# Substitutions in a minibinder against peptidyl-tRNA hydrolase

The starting design was a 64-residue minibinder with three helices, the second and third of which lay against a mostly helical face of peptidyl-tRNA hydrolase. Nothing here was measured experimentally: all structures and binding effects are computational predictions.

Target sequence: MGLKQVLLLRDDVGMSCGKMISQGSHACLKAYRKLEDGKAEEWLNTGGKKIALAVSEEELIKRFQRAKDQGLTAAMVKDAGMTEIEPGTKTAAAIGPDKESEVDKVTGDLKLMK

Starting binder: GSDFDFDFDFLFLKGGTPAEQDFQLDYARLYQAVKKSGDKEALAAFEADAKAFAELLERRRRRR

Modelled complex:
């Protein structure tokens, strides 16, 4: 069983496609920085598997907290955008990289449908 | 280009294991998508992160 990272991307805040990708990539990097060197190397050497899922704010927060409660690597991205939204709007999160079976316990039921 | 310019093709294809190169190629695909979106703030942020990622990969490689 390999390592997997899941990127949760808010699709309910009016972000452009480019912004969604950029915020997800930022989440990926934030989580990657937290990895011990051995796990980082293992993930990349096995293909750096990443899965992106669109989520509501509620699901983003719930899944992020569940990942932390399970001891998984997790990172949250907050965006200060140019729009009149509150500073710190949560836009994306990364869960993992961790063992695929453990990541699936947190995100597996998201199955593209909200 | 110069050292660590944001030439994504150049940056993503330098060195590393085959798996690291595959991971870097994913970033090149995402870069093109962000660029095509026309969102310049998103592009600048993506470029900064790509540079930070490349630097981190290099530091970890040197520790071997």
């Amino acid at each position: 069983m390999g390592l997997k990272q899941v990127l949760l991307l808010r699709d309910d805040v009016g972000m452009s496609c480019g912004k969604m990708i950029s915020q997800g990539s930022h989440a990926c990097l934030k989580a990657y920085r937290k990895l011990e060197d051995g796990k980082a190397e293992e993930w990349l050497n096995t293909g750096g598997k990443k899965i992106a899922l669109a989520v509501s704010e509620e699901e983003l927060i719930k899944r992020f907290q569940r990942a932390k409660d399970q001891g998984l690597t997790a990172a949250m991205v907050k965006d200060a955008g140019m729009t009149e939204i509150e500073p710190g709007t949560k836009t994306a999160a990364a869960i993992g990289p961790d063992k695929e079976s453990e990541v699936d316990k947190v995100t597996g039921d998201l199955k593209l449908m909200k | 280009g110069s050292d660590f310019d944001f030439d994504f093709d150049f940056l993503f294809l330098k060195g590393g294991t085959p798996a690291e190169q595959d991971f870097q190629l994913d970033y090149a695909r995402l870069y093109q998508a962000v660029k095509k979106s026309g969102d310049k703030e998103a592009l600048a942020a993506f470029e900064a992160d790509a540079k930070a990622f490349a630097e981190l990969l290099e530091r970890r490689r040197r520790r071997r």

On binder helix 2, F23 rested against target W43, L44 and K50, while L30 and V34 covered target I21. Along helix 3, binder A42, F46, D49, F53 and L56 followed the target helix from G18 to R33. Near the binder's C-terminus, R60 and R63 formed salt bridges with target D37. Each step below was made from, and compared with, the best design so far, called the parent.

## Step 1: L56->I

The substitution L56->I in helix 3 left predicted binding about the same. Isoleucine lay against target Y32 and R33 just as leucine had, suggesting that this patch accepts either branching pattern. Elsewhere, binder E41 gained a salt bridge with target K19, without evident benefit. The starting design remained the parent.

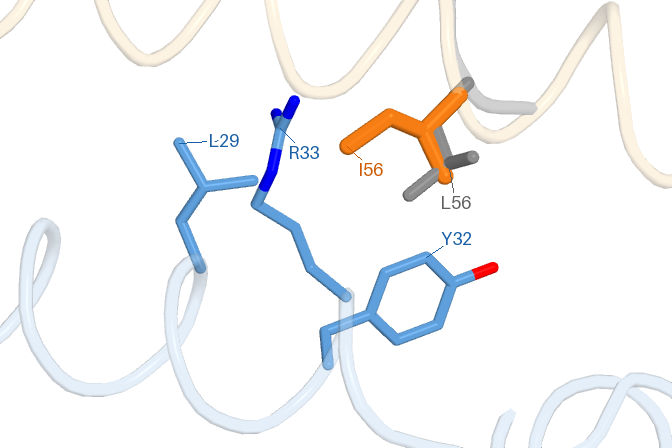
L56->I near target L29, Y32 and R33, with the old side chain gray, the new one orange and target residues blue. Dashes in these pictures mark polar contacts in a single prediction; the description keeps to bonds found in a majority of the models.

## Step 2: R60->L

With R60->L, the design ranked worse. The arginine had packed against target Y32 and A40, hydrogen-bonded to the L35 backbone and paired with D37. Leucine can supply neither polar interaction, a plausible reason for the decline, although the variant could not be placed reliably on the target. It was discarded.

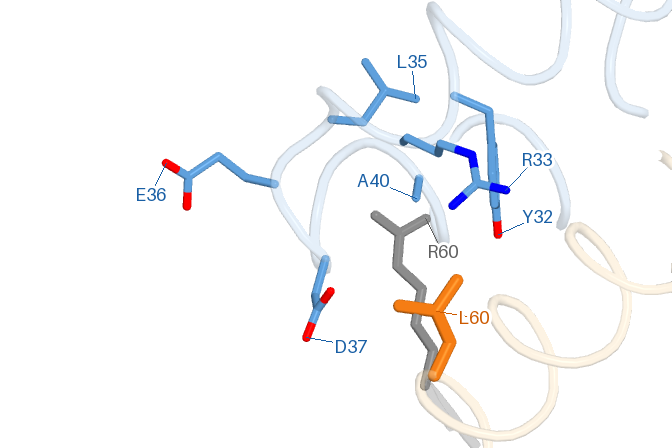
R60->L, overlaid on the parent's pose, near target Y32, L35, D37 and A40.

## Step 3: R60->E

R60->E was predicted to weaken binding. Glutamate would bring a negative charge toward target D37, where arginine had offered a positive one. Repulsion is a reasonable inference, but no dependable pose was available to show it. Arginine stayed.

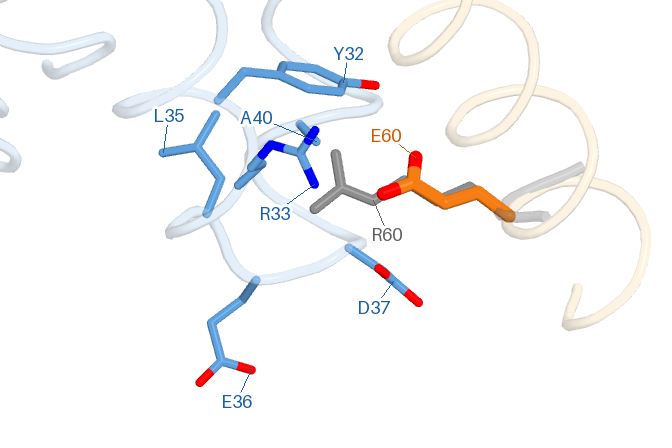
R60->E, overlaid on the parent's pose, beside target Y32, E36 and D37.

## Step 4: A19->G and R59->E

Together, A19->G and R59->E made predicted binding far stronger. In helix 2, alanine had rested on target N45, whereas glycine only grazed the stretch from L44 to G47. Neighbouring binder E20 gained a backbone-to-backbone hydrogen bond with target L44, while binder A42 lost its packing against target K19.

Removing a methyl group may have let the backbones approach. Position 59 had no persistent target contact with either side chain, but its charge reversal could also have mattered, so the credit cannot be divided. Both substitutions entered the new parent.

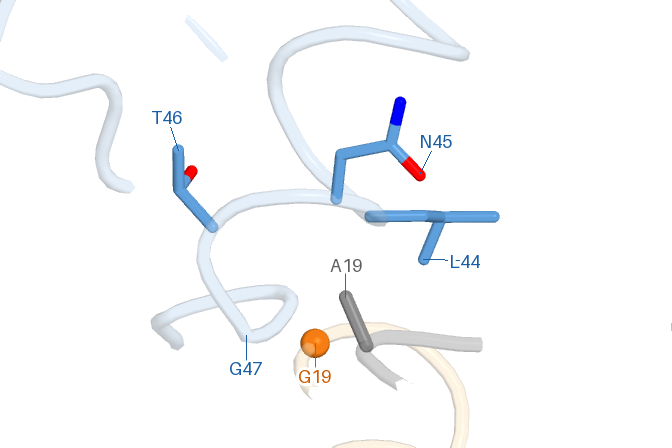
A19->G beside target L44, N45, T46 and G47.

## Step 5: V34->Y and L56->D

The pair V34->Y and L56->D ranked far worse. Valine had fitted against target G18 and I21, and leucine against target Y32 and R33. Tyrosine may have been too bulky for the first site, and aspartate too short and polar for the second. The variant's placement was uncertain, leaving both explanations open, and neither substitution was kept.

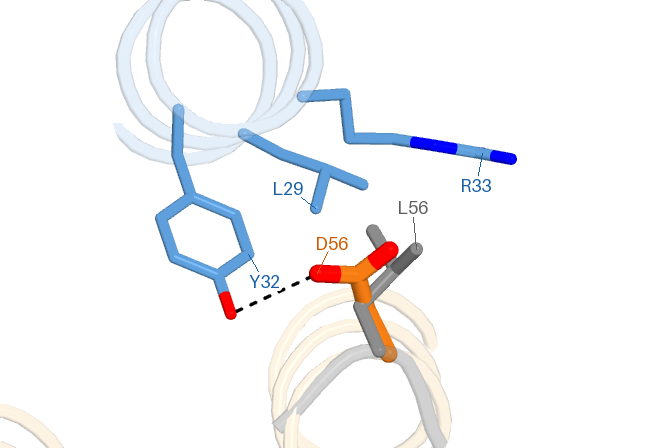
L56->D near target L29, Y32 and R33.

## Step 6: E20->N and F23->A

Predicted binding was weaker with E20->N and F23->A. Binder E20 had held target L44 through packing and a backbone hydrogen bond, while asparagine made no lasting contact. The F23 ring had lain on target L44 and G48, but alanine merely brushed K50 and I51.

The binder shifted, losing hydrogen bonds to target N45 and S22. Removing the ring may have loosened helix 2, though its effect was not isolated. The parent was retained.

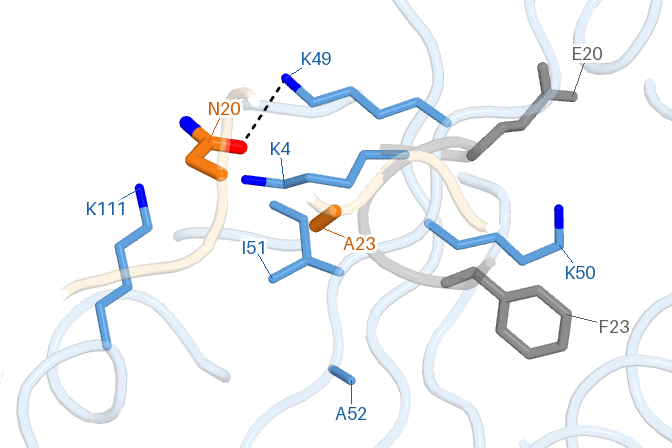
F23->A and E20->N near target K49, K50 and I51, with the parent overlaid on the new pose.

## Step 7: F53->Y and R63->Y

Combining F53->Y with R63->Y was predicted to weaken binding greatly. Binder F53 had contacted target L29 and Y32, and R63 had paired with target D37. A hydroxyl in a nonpolar contact or the missing positive charge could each be costly, but the variant gave no trustworthy pose to examine. It was set aside.

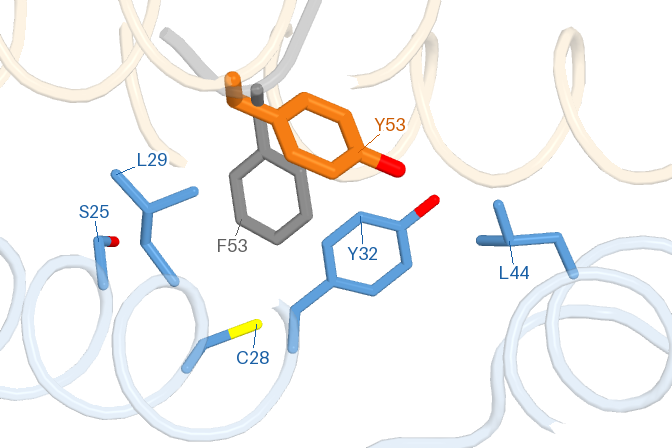
F53->Y among target C28, L29, Y32 and L44.

## Step 8: A45->L

A45->L ranked about level with the parent. Alanine had scarcely reached target S22, whereas the longer leucine packed against target M82. Binder D39 and E41 also gained salt bridges with target K19. These additions do not explain the unchanged ranking, and they show that extra contacts need not improve a prediction. Alanine was kept.

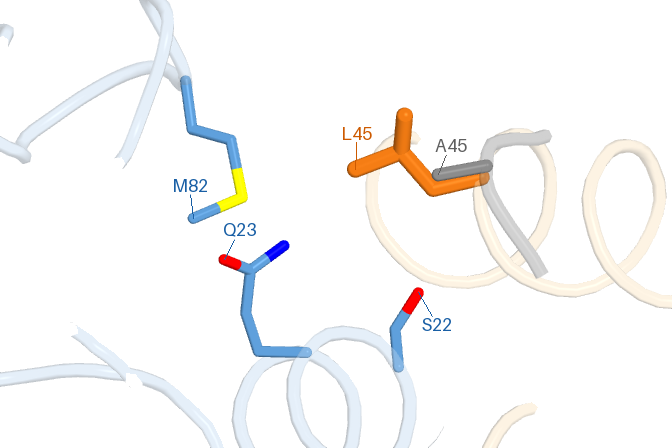
A45->L beside target S22, Q23 and M82.

## Step 9: A33->M and D49->L

With A33->M and D49->L, predicted binding was far weaker. Binder A33 had only skimmed target I21, but D49 had hydrogen-bonded to target H26 and packed against H26 and L29. Leucine cannot make that side-chain bond. This is a possible cause, although methionine may have contributed and the variant's pose was unresolved. The parent stood.

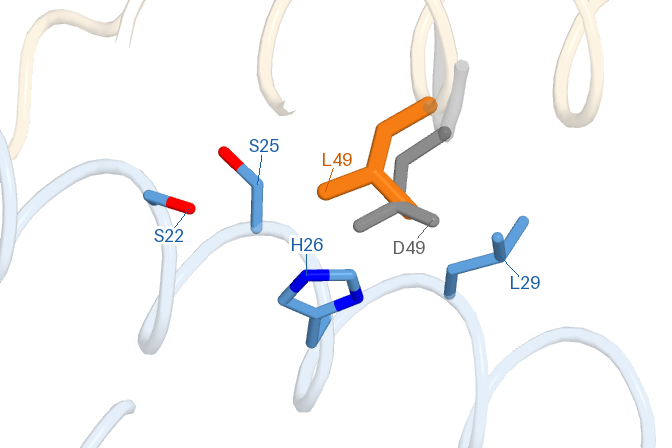
D49->L near target S22, S25, H26 and L29.

## Step 10: D22->R and L56->I

D22->R together with L56->I was predicted to strengthen binding. Aspartate had made no consistent target contact, while arginine lightly touched target G47. Isoleucine preserved the packing against target Y32 and R33. Binder F23 gained contact with target G47, and binder L57 lost contact with target L44.

Because L56->I alone was neutral in step 1, D22->R is the likelier contributor, though that comparison used an earlier parent. Both were carried forward.

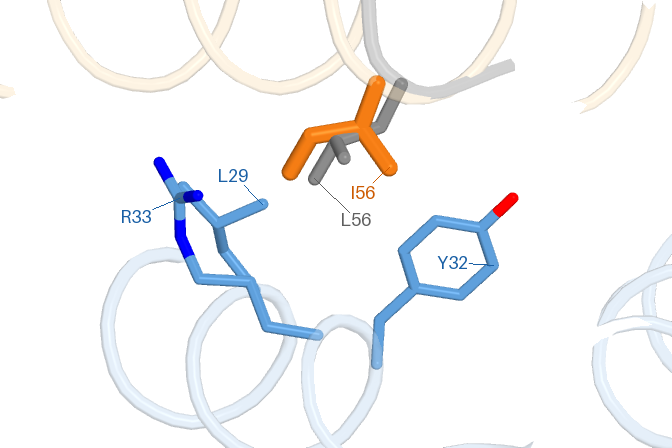
L56->I alongside target L29, Y32 and R33.

## Step 11: R60->Y

R60->Y ranked far worse. In this parent, arginine hydrogen-bonded to the backbones of target Y32 and L35 and to the Y32 side chain, besides pairing with D37. Tyrosine offers a ring for packing but probably could not replace that charged, branching network. No reliable pose emerged, and the substitution was dropped.

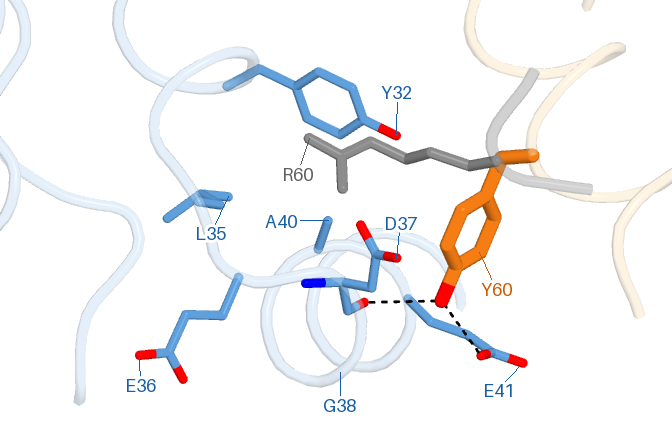
R60->Y near target Y32, L35, D37 and A40.

## Step 12: A42->I and A45->I

Predicted binding became far weaker with A42->I and A45->I. Binder I42 still lay on target G18 and K19 but lacked alanine's backbone hydrogen bond to S22, and I45 made only glancing contact with target S22 and T83. Farther away, binder T17 and E20 lost their hydrogen bonds to target N45 and L44. Bulky, beta-branched side chains may have disturbed the close fit between helices. Both alanines stayed.

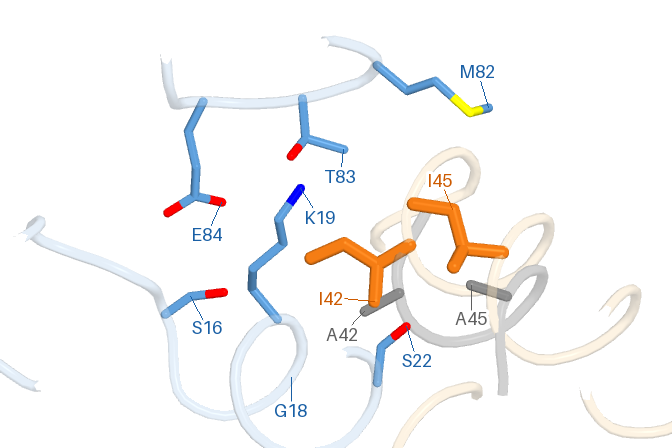
A42->I and A45->I near target G18, K19, S22 and T83.

## Step 13: R60->E

Made in the current parent, R60->E was predicted to weaken binding sharply. Glutamate still packed against and hydrogen-bonded to target Y32, but the bonds to the target backbone vanished, and its carboxylate sat close to target D37. A salt bridge had become a meeting of like charges, supporting the inference from step 3. The parent was unchanged.

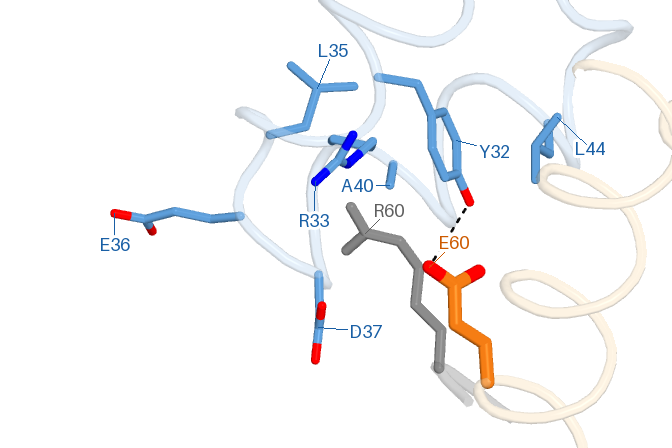
R60->E beside target Y32, L35, D37 and A40.

## Step 14: F46->M

With F46->M, predicted binding was stronger. Phenylalanine had contacted target S25, whereas methionine lay against both S22 and S25, perhaps because a flexible chain follows this surface better than a rigid ring.

Contacts on helix 2 changed too. Binder R22 gained a hydrogen bond to the target L44 backbone, and F23 gained packing against target C28 and Y32, while binder T17 and E20 lost their hydrogen bonds to target N45 and L44. The variant became the parent.

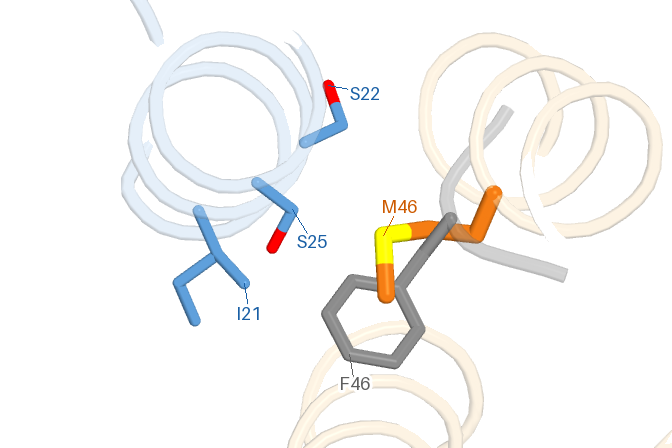
F46->M near target I21, S22 and S25.

## Step 15: E20->K

E20->K ranked far worse. Glutamate had only a marginal contact with target L44, and lysine found no stable partner, so local contacts explain little. The binder moved, however, losing the bond from R22 to target L44 and the packing of F23 and Y27 against target Y32 and L29, respectively. The charge reversal may have unsettled helix 2 indirectly. Glutamate was retained.

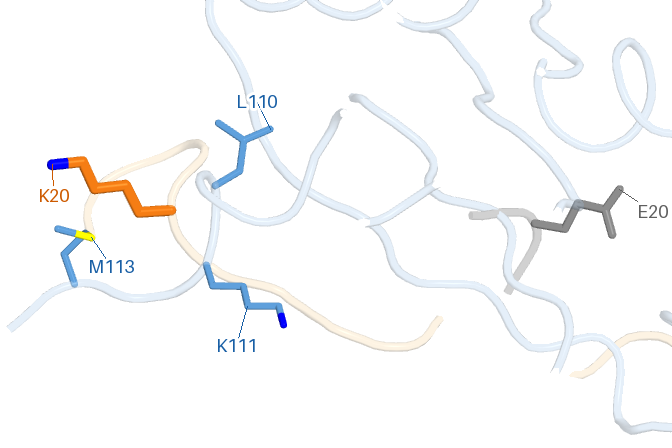
E20->K with target L110, K111 and M113, the parent overlaid on the new pose.

## Step 16: E41->D and R60->Q

E41->D combined with R60->Q gave far weaker predicted binding. Binder E41 had formed a salt bridge with target K19, packed against M82 and hydrogen-bonded to T83. The shorter aspartate might not span those partners, and glutamine at position 60 lacks the charge to pair with target D37. The variant could not be confidently positioned, and neither substitution can be blamed alone. Both were discarded.

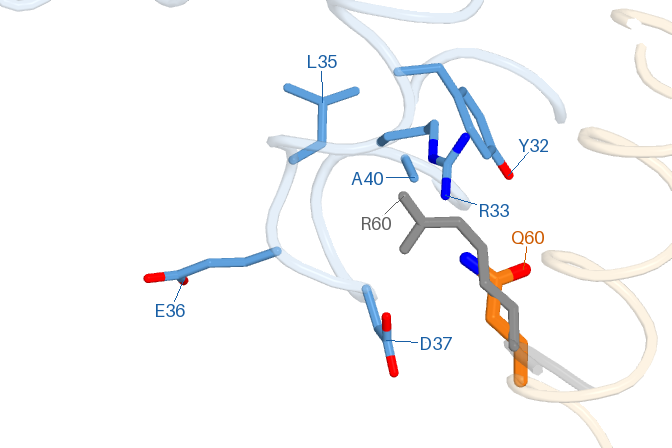
R60->Q near target Y32, L35, D37 and A40.

## Step 17: F53->L

F53->L was predicted to strengthen binding. Leucine rested on target L29 as phenylalanine had. The contact changes appeared at binder Y27, which gave up packing against target L29, settled against S25 and hydrogen-bonded to the backbones of both. The smaller side chain at 53 may have made room for this arrangement. Leucine passed into the new parent.

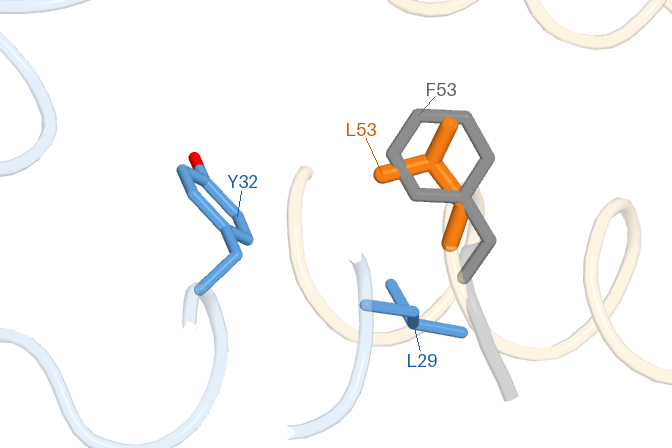
F53->L beside target L29 and Y32.

## Step 18: F6->V and A33->L

F6->V with A33->L left the ranking essentially unchanged. Position 6, in helix 1, had no sustained target contact before or after. Leucine at 33 turned a faint touch on target I21 into packing, but the pair brought no net predicted gain and was not adopted.

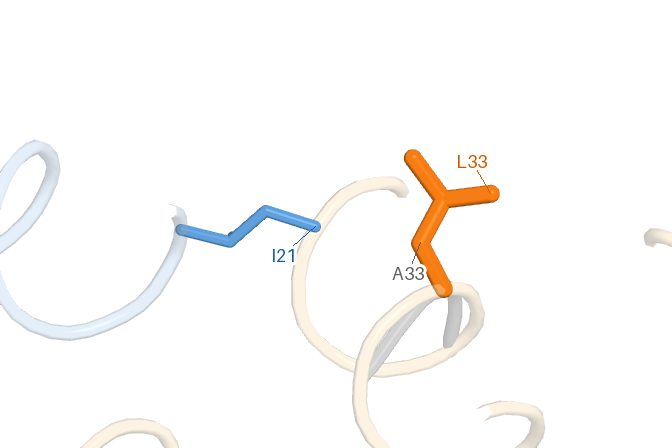
A33->L beside target I21.

## The resulting design

The best design came from step 17 and ranked far better than the start, with a confidently predicted interface. It carried A19->G, D22->R, F46->M, F53->L, L56->I and R59->E.

Final binder: GSDFDFDFDFLFLKGGTPGEQRFQLDYARLYQAVKKSGDKEALAAMEADAKALAEILEERRRRR

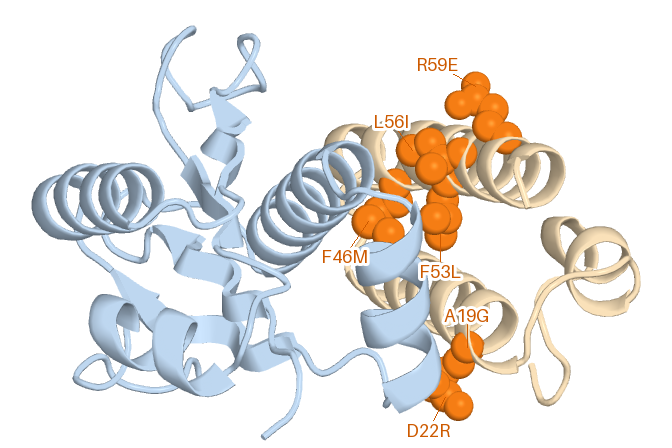
The final complex, with the target pale blue, the binder pale orange and side chains that differ from the start as orange spheres.

## What this target wants from a binder

The predictions most clearly favor arginine at binder position 60, where it pairs with target D37 and bonds to the backbone at Y32 and L35. Leucine, glutamate and tyrosine each ranked worse there. Along the same helix, they favor nonpolar side chains of moderate size: methionine at 46 over target S22 and S25, leucine at 53 against target L29, and isoleucine or leucine at 56 against target Y32 and R33.

On helix 2, the modelled interface uses aromatic F23 among target C28, Y32, W43 and L44, Y27 against the target helix, and nonpolar L30 and V34 over target I21. Binder G19 and R22 were favored within paired substitutions. Polar contacts complete the site: binder D39 and E41 with target K19, D49 with target H26, D26 with target K50, and R63 with target D37. Their individual contributions were not isolated.

The predictions argue against replacing R60, placing a negative charge beside target D37, or putting lysine at binder position 20. With less certainty, since these substitutions came in pairs, they also disfavor removing the F23 ring, adding bulk at 34 or 42, making 53 or 56 more polar, and making 49 nonpolar.